# Design review: a minibinder for an ABC transporter domain-containing protein

Target sequence: MVILTVQNLVKQYKGKGKNNLFPALNGLNFHVDSGEFVAVMGPSGSGKTTLLHILSGIDTEYSGSVQLAGSSLSSMKKDQLALLRRQRMGFVFQDYNLLDSLTLRDNIMLPLVLEEQEPEEIEARTAELLSRFGLEEAQDKYPYTVSGGQQQRAAIARAIINGPEIVFADEPTGNLDSKSAETVMRTLSGLNKNQQVTIVMVTHDPFAASCSRRVVFIKDGTVNHELSREKGASRKAFLGTILDSLALTGGVEDDF

Starting binder: MSEEQKRVLRKLADKIMEMIIEPKNPEEVMEAIEEFEKIIKKFDGQIRDIVKKFKKAIIKELKK

Predicted complex (target, then binder):
Amino acid sequence: MVILTVQNLVKQYKGKGKNNLFPALNGLNFHVDSGEFVAVMGPSGSGKTTLLHILSGIDTEYSGSVQLAGSSLSSMKKDQLALLRRQRMGFVFQDYNLLDSLTLRDNIMLPLVLEEQEPEEIEARTAELLSRFGLEEAQDKYPYTVSGGQQQRAAIARAIINGPEIVFADEPTGNLDSKSAETVMRTLSGLNKNQQVTIVMVTHDPFAASCSRRVVFIKDGTVNHELSREKGASRKAFLGTILDSLALTGGVEDDF
Amino acid sequence: MSEEQKRVLRKLADKIMEMIIEPKNPEEVMEAIEEFEKIIKKFDGQIRDIVKKFKKAIIKELKK
């Protein structure tokens, strides 16, 4: 069942100078099924961040269609979009975007507290996530006192504690060393595989993308092509396919 | 919780979520905090404590 549909999505920015329309997205089309893990790949400046701002409803100035669970975002007013973000979406960012004045535990529980959930429910859900993501001993620490991997696992916990229909991840391993990145990707992959969490991850990292079921490549603001992981194919095999695709798309020339 | 309390909390929650996604307009978040503080005694202690902690972060952003 399709949960996200993007049709003919166009976003242009005014550049400096005469006749400077900068097309960040230029007729983008794709869809995401419920329970799918999709990676959106492309070079820096290809429109990936612009896409996430539109899909979250923060950026409402575009043409085309974005539908989430059958509802068009363009038909929603500001308050409806805010409710959608708060209740039905989860967000994971490269810079974690944890609130530095809150402990990891408080950051994780924030969506439920702001929804005025019962204290016992908040504590139970938070404790379960702290245990699942290995954060029990760090729960009373502040973000600046823990590792980037711990911060990102806390941000993932925050993103899912309210039971969202879809999680958007923006370069979730971009600031992490290889060991922490692997742990974070294992966490996201586990959510998708074990709990059927729908994930749309924007990344330029083929290692991160290899954890997905399907990769959508963006170039010049539109879908260039897609790759799907073959049934039974290893992650390593899929990584190889992604790397081969990037080499062809990147215009690699023959040896001199 | 009354309908007015729900409205004030939802407004604050919306502004905090917007800041998490795309940090800008800390003044709008501060306005929502001030509205919340006018009725703070009517809210759960857990909510009050978190909002107080968050207020400190917003004040720090406004001083930049």
């Amino acid at each position: 069942m399709v949960i996200l549909t993007v049709q003919n999505l166009v976003k242009q920015y005014k550049g400096k100078g005469k006749n400077n329309l900068f097309p960040a997205l230029n007729g983008l089309n794709f869809h995401v099924d419920s329970g799918e893990f999709v990676a959106v790949m492309g070079p820096s400046g290809s429109g990936k961040t612009t896409l996430l701002h539109i899909l979250s409803g923060i950026d409402t100035e575009y043409s085309g269609s974005v539908q989430l669970a059958g509802s068009s975002l363009s038909s929603m007013k500001k308050d409806q979009l805010a409710l959608l973000r708060r209740q039905r979406m989860g967000f994971v960012f490269q810079d974690y975007n944890l609130l530095d004045s809150l402990t990891l535990r408080d950051n994780i529980m924030l969506p439920l507290v702001l929804e005025e959930q019962e204290p016992e429910e908040i504590e139970a859900r938070t404790a379960e996530l702290l245990s699942r993501f290995g954060l029990e001993e760090a729960q009373d620490k502040y973000p600046y006192t823990v590792s980037g991997g711990q911060q990102q696992r806390a941000a993932i916990a925050r993103a899912i504690i309210n039971g969202p229909e879809i999680v958007f991840a923006d370069e979730p391993t971009g600031n992490l060393d290889s060991k922490s990145a692997e742990t974070v990707m294992r966490t996201l992959s586990g959510l998708n595989k074990n709990q059927q969490v729908t994930i749309v991850m924007v990344t330029h990292d083929p290692f991160a993308a290899s954890c997905s079921r399907r990769v959508v490549f963006i170039k010049d603001g539109t879908v260039n092509h897609e790759l799907s992981r073959e049934k039974g194919a290893s992650r390593k095999a899929f990584l190889g396919t992604i790397l081969d695709s990037l080499a062809l798309t990147g215009g690699v020339e023959d040896d001199f | 919780m009354s309908e007015e309390q729900k409205r004030v909390l939802r407004k604050l929650a919306d502004k905090i979520m917007e800041m998490i996604i795309e940090p800008k307009n800390p003044e709008e978040v501060m306005e929502a905090i001030e509205e919340f503080e006018k009725i703070i005694k009517k809210f759960d202690g857990q909510i009050r404590d978190i909002v107080k902690k968050f207020k400190k972060a917003i004040i720090k952003e406004l001083k930049k």

The 64-residue binder meets its target, an ABC transporter domain-containing protein, mainly through helices 1 and 3. Helix 1 faces the target's basic R85 and R86, L114, and a hydrophobic cluster of I58, F91 and F93. Helix 3 lies across target L99, L102, D106 and V113.

All structures and binding effects here are computed, not measured. Each variant is built on and compared with the parent, the best design so far, and only improvements carry forward.

## A13M

With A13M, the binder is predicted to bind the target less readily. Binder A13 rests against target L114, whereas the variant cannot be placed reliably. Methionine may be too long for this space.

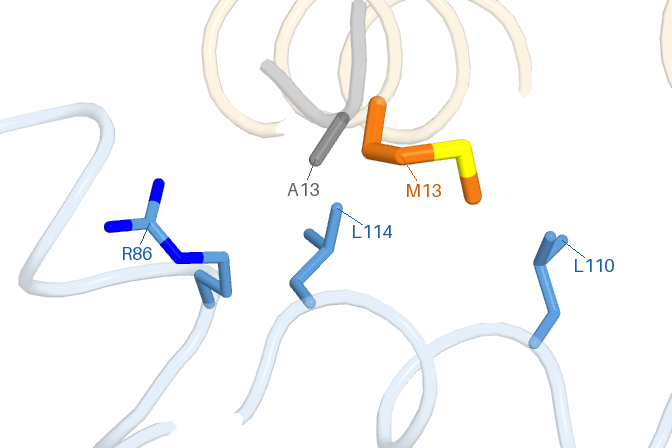
A13M near target R86, L110 and L114, with the old side chain gray, the new one orange and target residues blue. The close-ups each come from a single predicted structure, whose polar contacts are dashed; the text follows the consensus of the predictions, so the two can differ.

## D14Y and A57H

Together, D14Y and A57H destabilize the modelled complex. Binder D14 contacts target A82 and forms a salt bridge with R86, while binder A57 grazes target S101. The variant's contacts are uncertain. Tyrosine cannot keep the charge pair, but either mutation could be responsible.

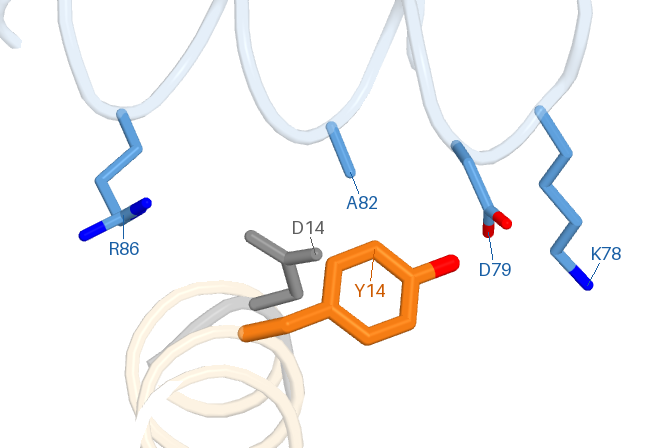
D14Y beside target K78, D79, A82 and R86.

## A13G, I50E and F54N

The A13G, I50E and F54N variant is expected to bind far more weakly than the parent, and has no dependable placement. The original side chains cover target L114, L102, M109, V113 and L99. All three replacements reduce hydrophobicity, probably leaving that nonpolar surface poorly matched.

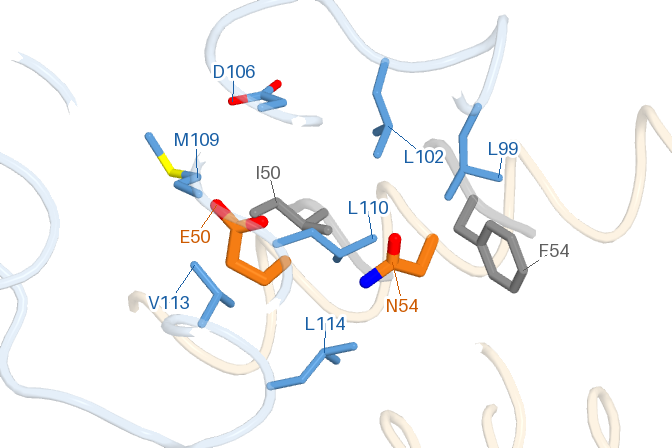
I50E and F54N overlaid on the parent's pose, near target L99, L102, M109 and V113.

## D44S, I47L and F54V

For D44S, I47L and F54V, the prediction is enhanced binding, and this variant becomes the parent. Binder L47 keeps isoleucine's contact with target V113, while V54 only brushes target L99 and S101. Binder M19 and Q46 gain target L99 and P119 respectively, and binder L9 loses target L114. The loop mutation D44S removes an acid near target E116 and may ease repulsion, though its share is not isolated.

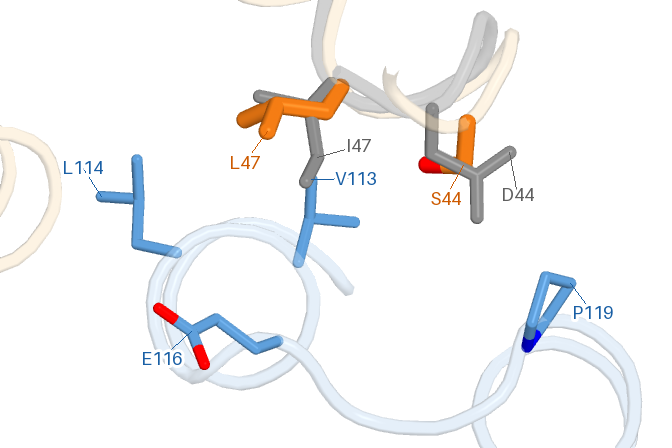
I47L and D44S with target V113, L114, E116 and P119.

## M1N

Given M1N, the binder is predicted to bind far worse. Its terminal methionine only skims target E116 in the parent, and the variant yields no reliable arrangement. So light a contact does not explain the loss.

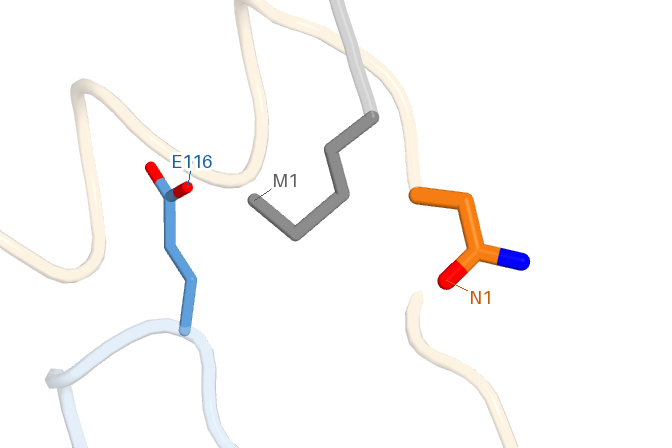
M1N next to target E116.

## D14Y, Q46Y and V54Q

Carrying D14Y, Q46Y and V54Q, the binder is expected to engage the target much less readily. In the parent, binder Q46 lies against target V113 and P119 and hydrogen-bonds to E123. The new contacts are unresolved. Crowding there, loss of the binder's D14 salt bridge, or a polar group near target L99 could each contribute.

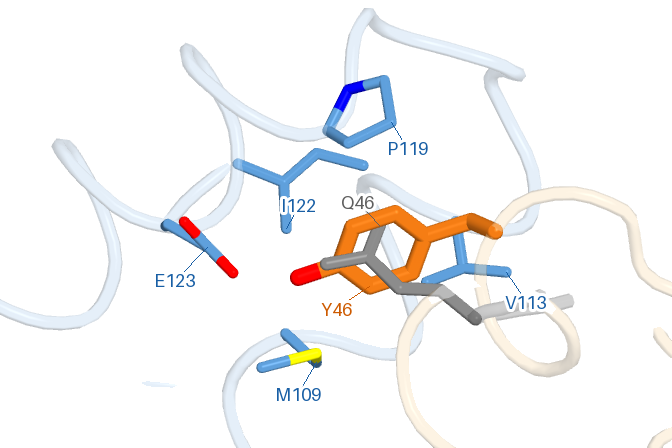
Q46Y among target M109, V113, P119, I122 and E123.

## R10N and D14N

R10N with D14N stabilizes the computed complex, and both carry forward. Binder R10 previously leans on target R86 while binder D14 pairs with its charge. Now both asparagines hydrogen-bond to that arginine, and N14 keeps target A82. Binder A13 and M17 also close onto target R86, and binder I16 reaches target L110. Neutral amides may satisfy the arginine without setting another positive charge beside it.

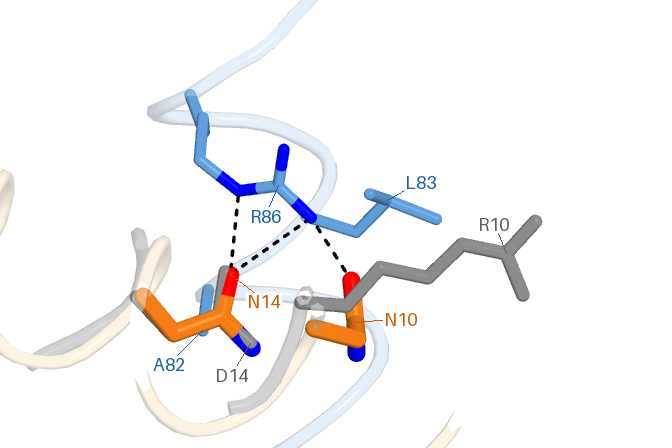
D14N and R10N facing target A82, L83 and R86.

## L47Y and K53A

The L47Y and K53A variant is predicted to show far weaker binding than the parent. Binder A53 still touches target S101 and L102, but lacks the lysine's salt bridge to D106 and backbone hydrogen bond to S101. Binder Y47 keeps target V113 and loses E116, and binder M19 and I20 leave target L99. The missing charge pair is a plausible cause, as is tyrosine's bulk.

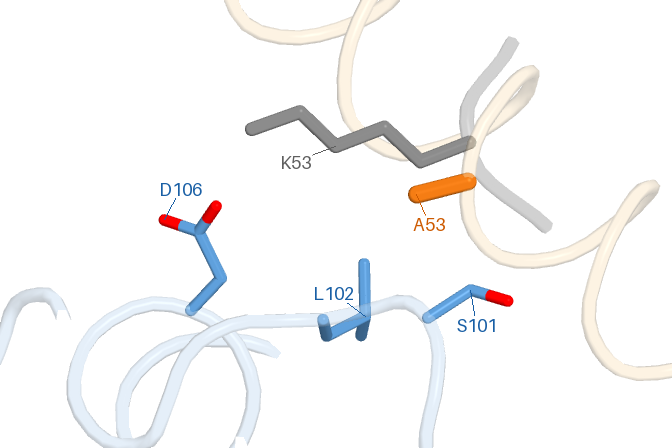
K53A beside target S101, L102 and D106.

## Q46E and V54F

For Q46E with V54F, the prediction is sharply reduced binding, with no trustworthy geometry. Binder Q46 hydrogen-bonds to target E123, so glutamate could turn that attraction into repulsion. V54F also enlarges a side chain near target L99 and S101, and the effects cannot be separated here.

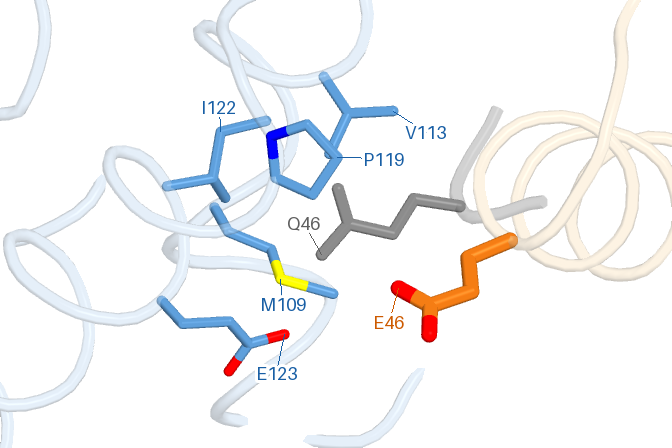
Q46E overlaid on the parent's pose, near target V113, P119 and E123.

## I20S and S44N

If the binder takes I20S and S44N, it is expected to bind far worse. Binder I20 sits against target L99 and R158 and makes a backbone hydrogen bond to N97; binder S44 hydrogen-bonds to target E116. The variant's position is unclear, but serine likely sacrifices hydrophobic contact, and asparagine may fit the loop less well.

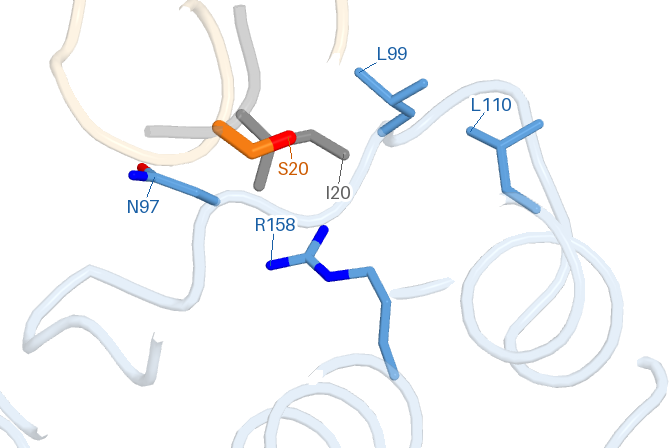
I20S near target N97, L99, L110 and R158.

## I21V

With I21V alone, the binder is predicted to bind much less readily. Binder I21 nestles among target I58, R85, F91 and F93, while the variant finds no convincing fit. Valine is only a methylene smaller, suggesting that this pocket needs to be well filled.

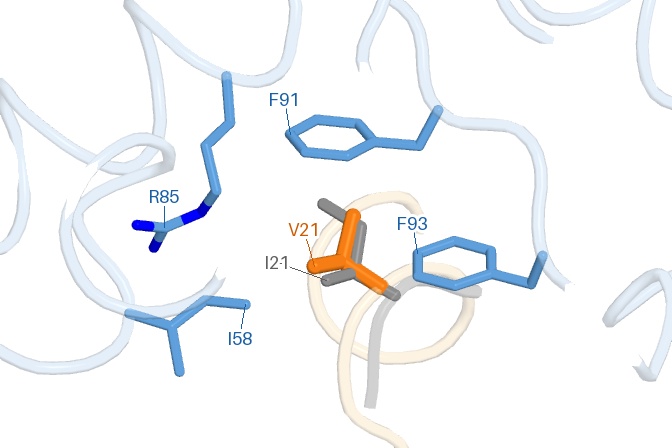
I21V amid target I58, R85, F91 and F93.

## M17R and E18K

M17R and E18K strongly destabilize the modelled complex, leaving its structure uncertain. In the parent, binder M17 contacts target R86, L110 and L114, and binder E18 forms a salt bridge with target R85. Both mutations bring positive charge toward these arginines, so repulsion is a likely explanation.

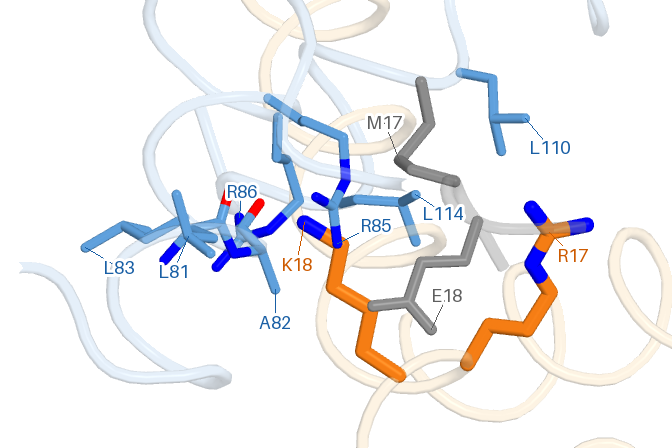
M17R and E18K overlaid on the parent's pose, near target R85, R86, L110 and L114.

## M19Y

The M19Y variant is expected to bind far more strongly than the parent, and replaces it. Like methionine, binder Y19 lies on target L99. Elsewhere, binder M17, L47 and I50 gain target P111, L114 and L102 respectively, while binder I16 loses target L110. The rigid ring may offer the leucine a broader face and help seat both helices.

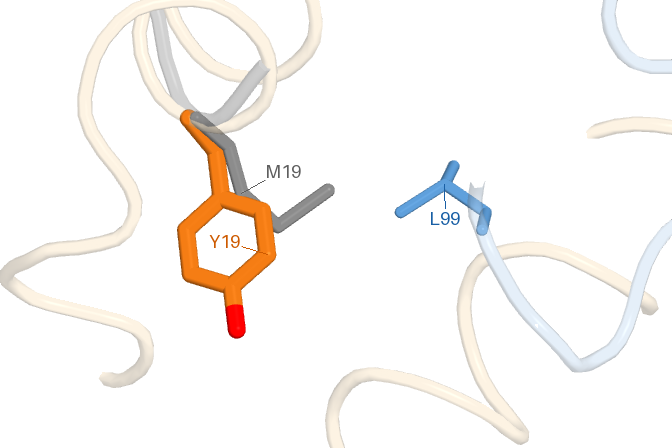
M19Y beside target L99.

## I16W and K53F

For I16W with K53F, the computed result is greatly reduced binding. Binder W16 extends beyond target L114 to L110, P111 and R158, but binder M17 loses target P111 and L114, and binder Y19 leaves target L99. Binder F53 retains target L102 without the bonds to S101 and D106. Tryptophan may displace its neighbours, and the lost salt bridge may also matter.

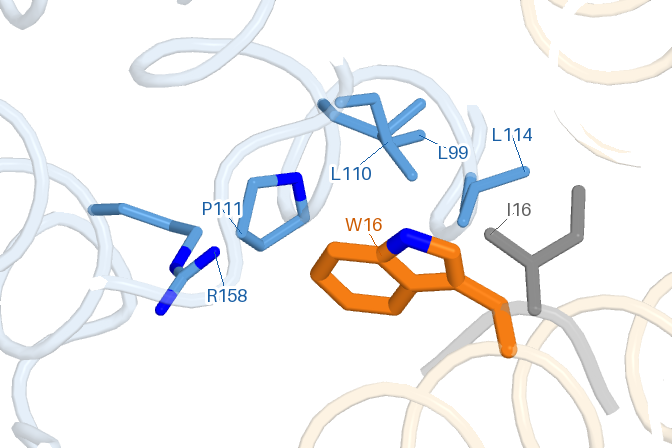
I16W among target L99, L110, P111, L114 and R158.

## E18K, L47A and I50H

Given E18K, L47A and I50H, the binder is predicted to bind far worse. E18K breaks the salt bridge to target R85, and binder A47 only grazes target V113 and E116, leaving L114. Binder H50 gains a hydrogen bond to the backbone of target D106 but loses L102. That bond apparently cannot offset the combined losses.

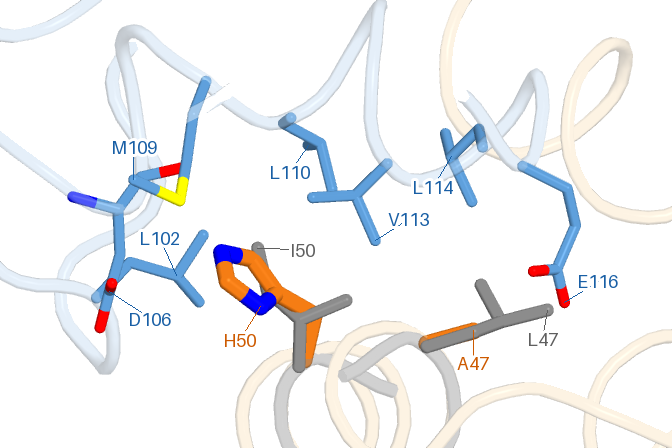
I50H and L47A near target L102, D106, V113, L114 and E116.

## V54F and A57D

With V54F and A57D, the binder is expected to bind about as before, so the parent stays. Where alanine scarcely reaches target S101, binder D57 hydrogen-bonds to it and to the backbone of target D100 and S101. Binder F54 keeps target L99 but loses L102, binder Y19 leaves target L99, and binder D49 approaches the like-charged target D106. Gains and losses seem to cancel.

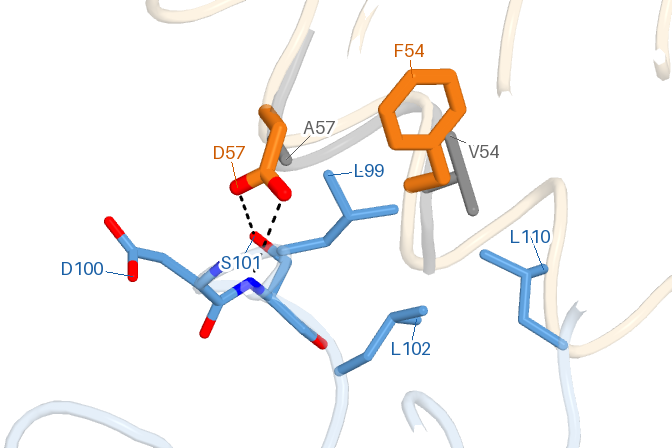
V54F and A57D along target L99, D100, S101 and L102.

## The resulting design and what the target favors

The best design is the M19Y variant, which also carries R10N, D14N, D44S, I47L and F54V. Its predicted binding is far better than that of the starting binder, and its interface is modelled with confidence.

Final binder: MSEEQKRVLNKLANKIMEYIIEPKNPEEVMEAIEEFEKIIKKFSGQLRDIVKKVKKAIIKELKK

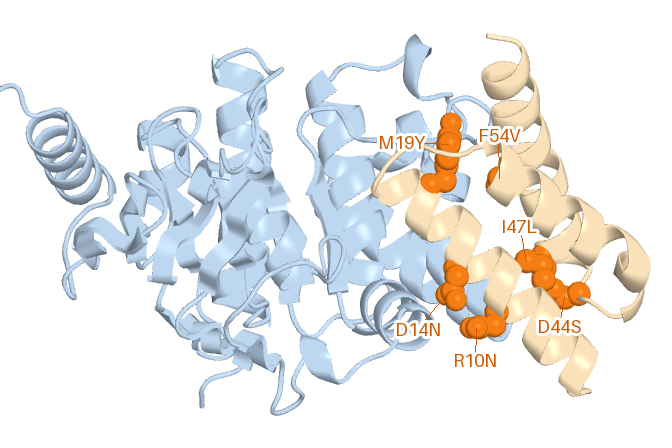
The final complex, with the target pale blue, the binder pale orange and the mutated side chains as orange spheres.

On binder helix 1, the predictions most clearly favor tyrosine at 19 against target L99, isoleucine at 21 in the target's I58, F91 and F93 pocket, and a small alanine at 13 by target L114. Single mutations support each, as they do keeping binder M1, whose role is unexplained. Combined mutations suggest neutral amides at 10 and 14 for target R86, an acid at 18 for target R85, and hydrophobic side chains at 17 and 20.

On and just before binder helix 3, the evidence is all from combinations. The predictions favor serine at 44 beside target E116, glutamine at 46, aliphatic residues at 47 and 50 over target V113, and lysine at 53 opposite target D106. Position 54 suits valine, with phenylalanine tolerated alongside A57D.

They disfavor positive charge facing target R85 and R86, added acid near target E123, and shrinking or adding polarity to the central hydrophobic residues. Variants with aromatics at binder positions 14, 16, 46, 47 or 53 also rank lower, even when the new ring touches more of the target.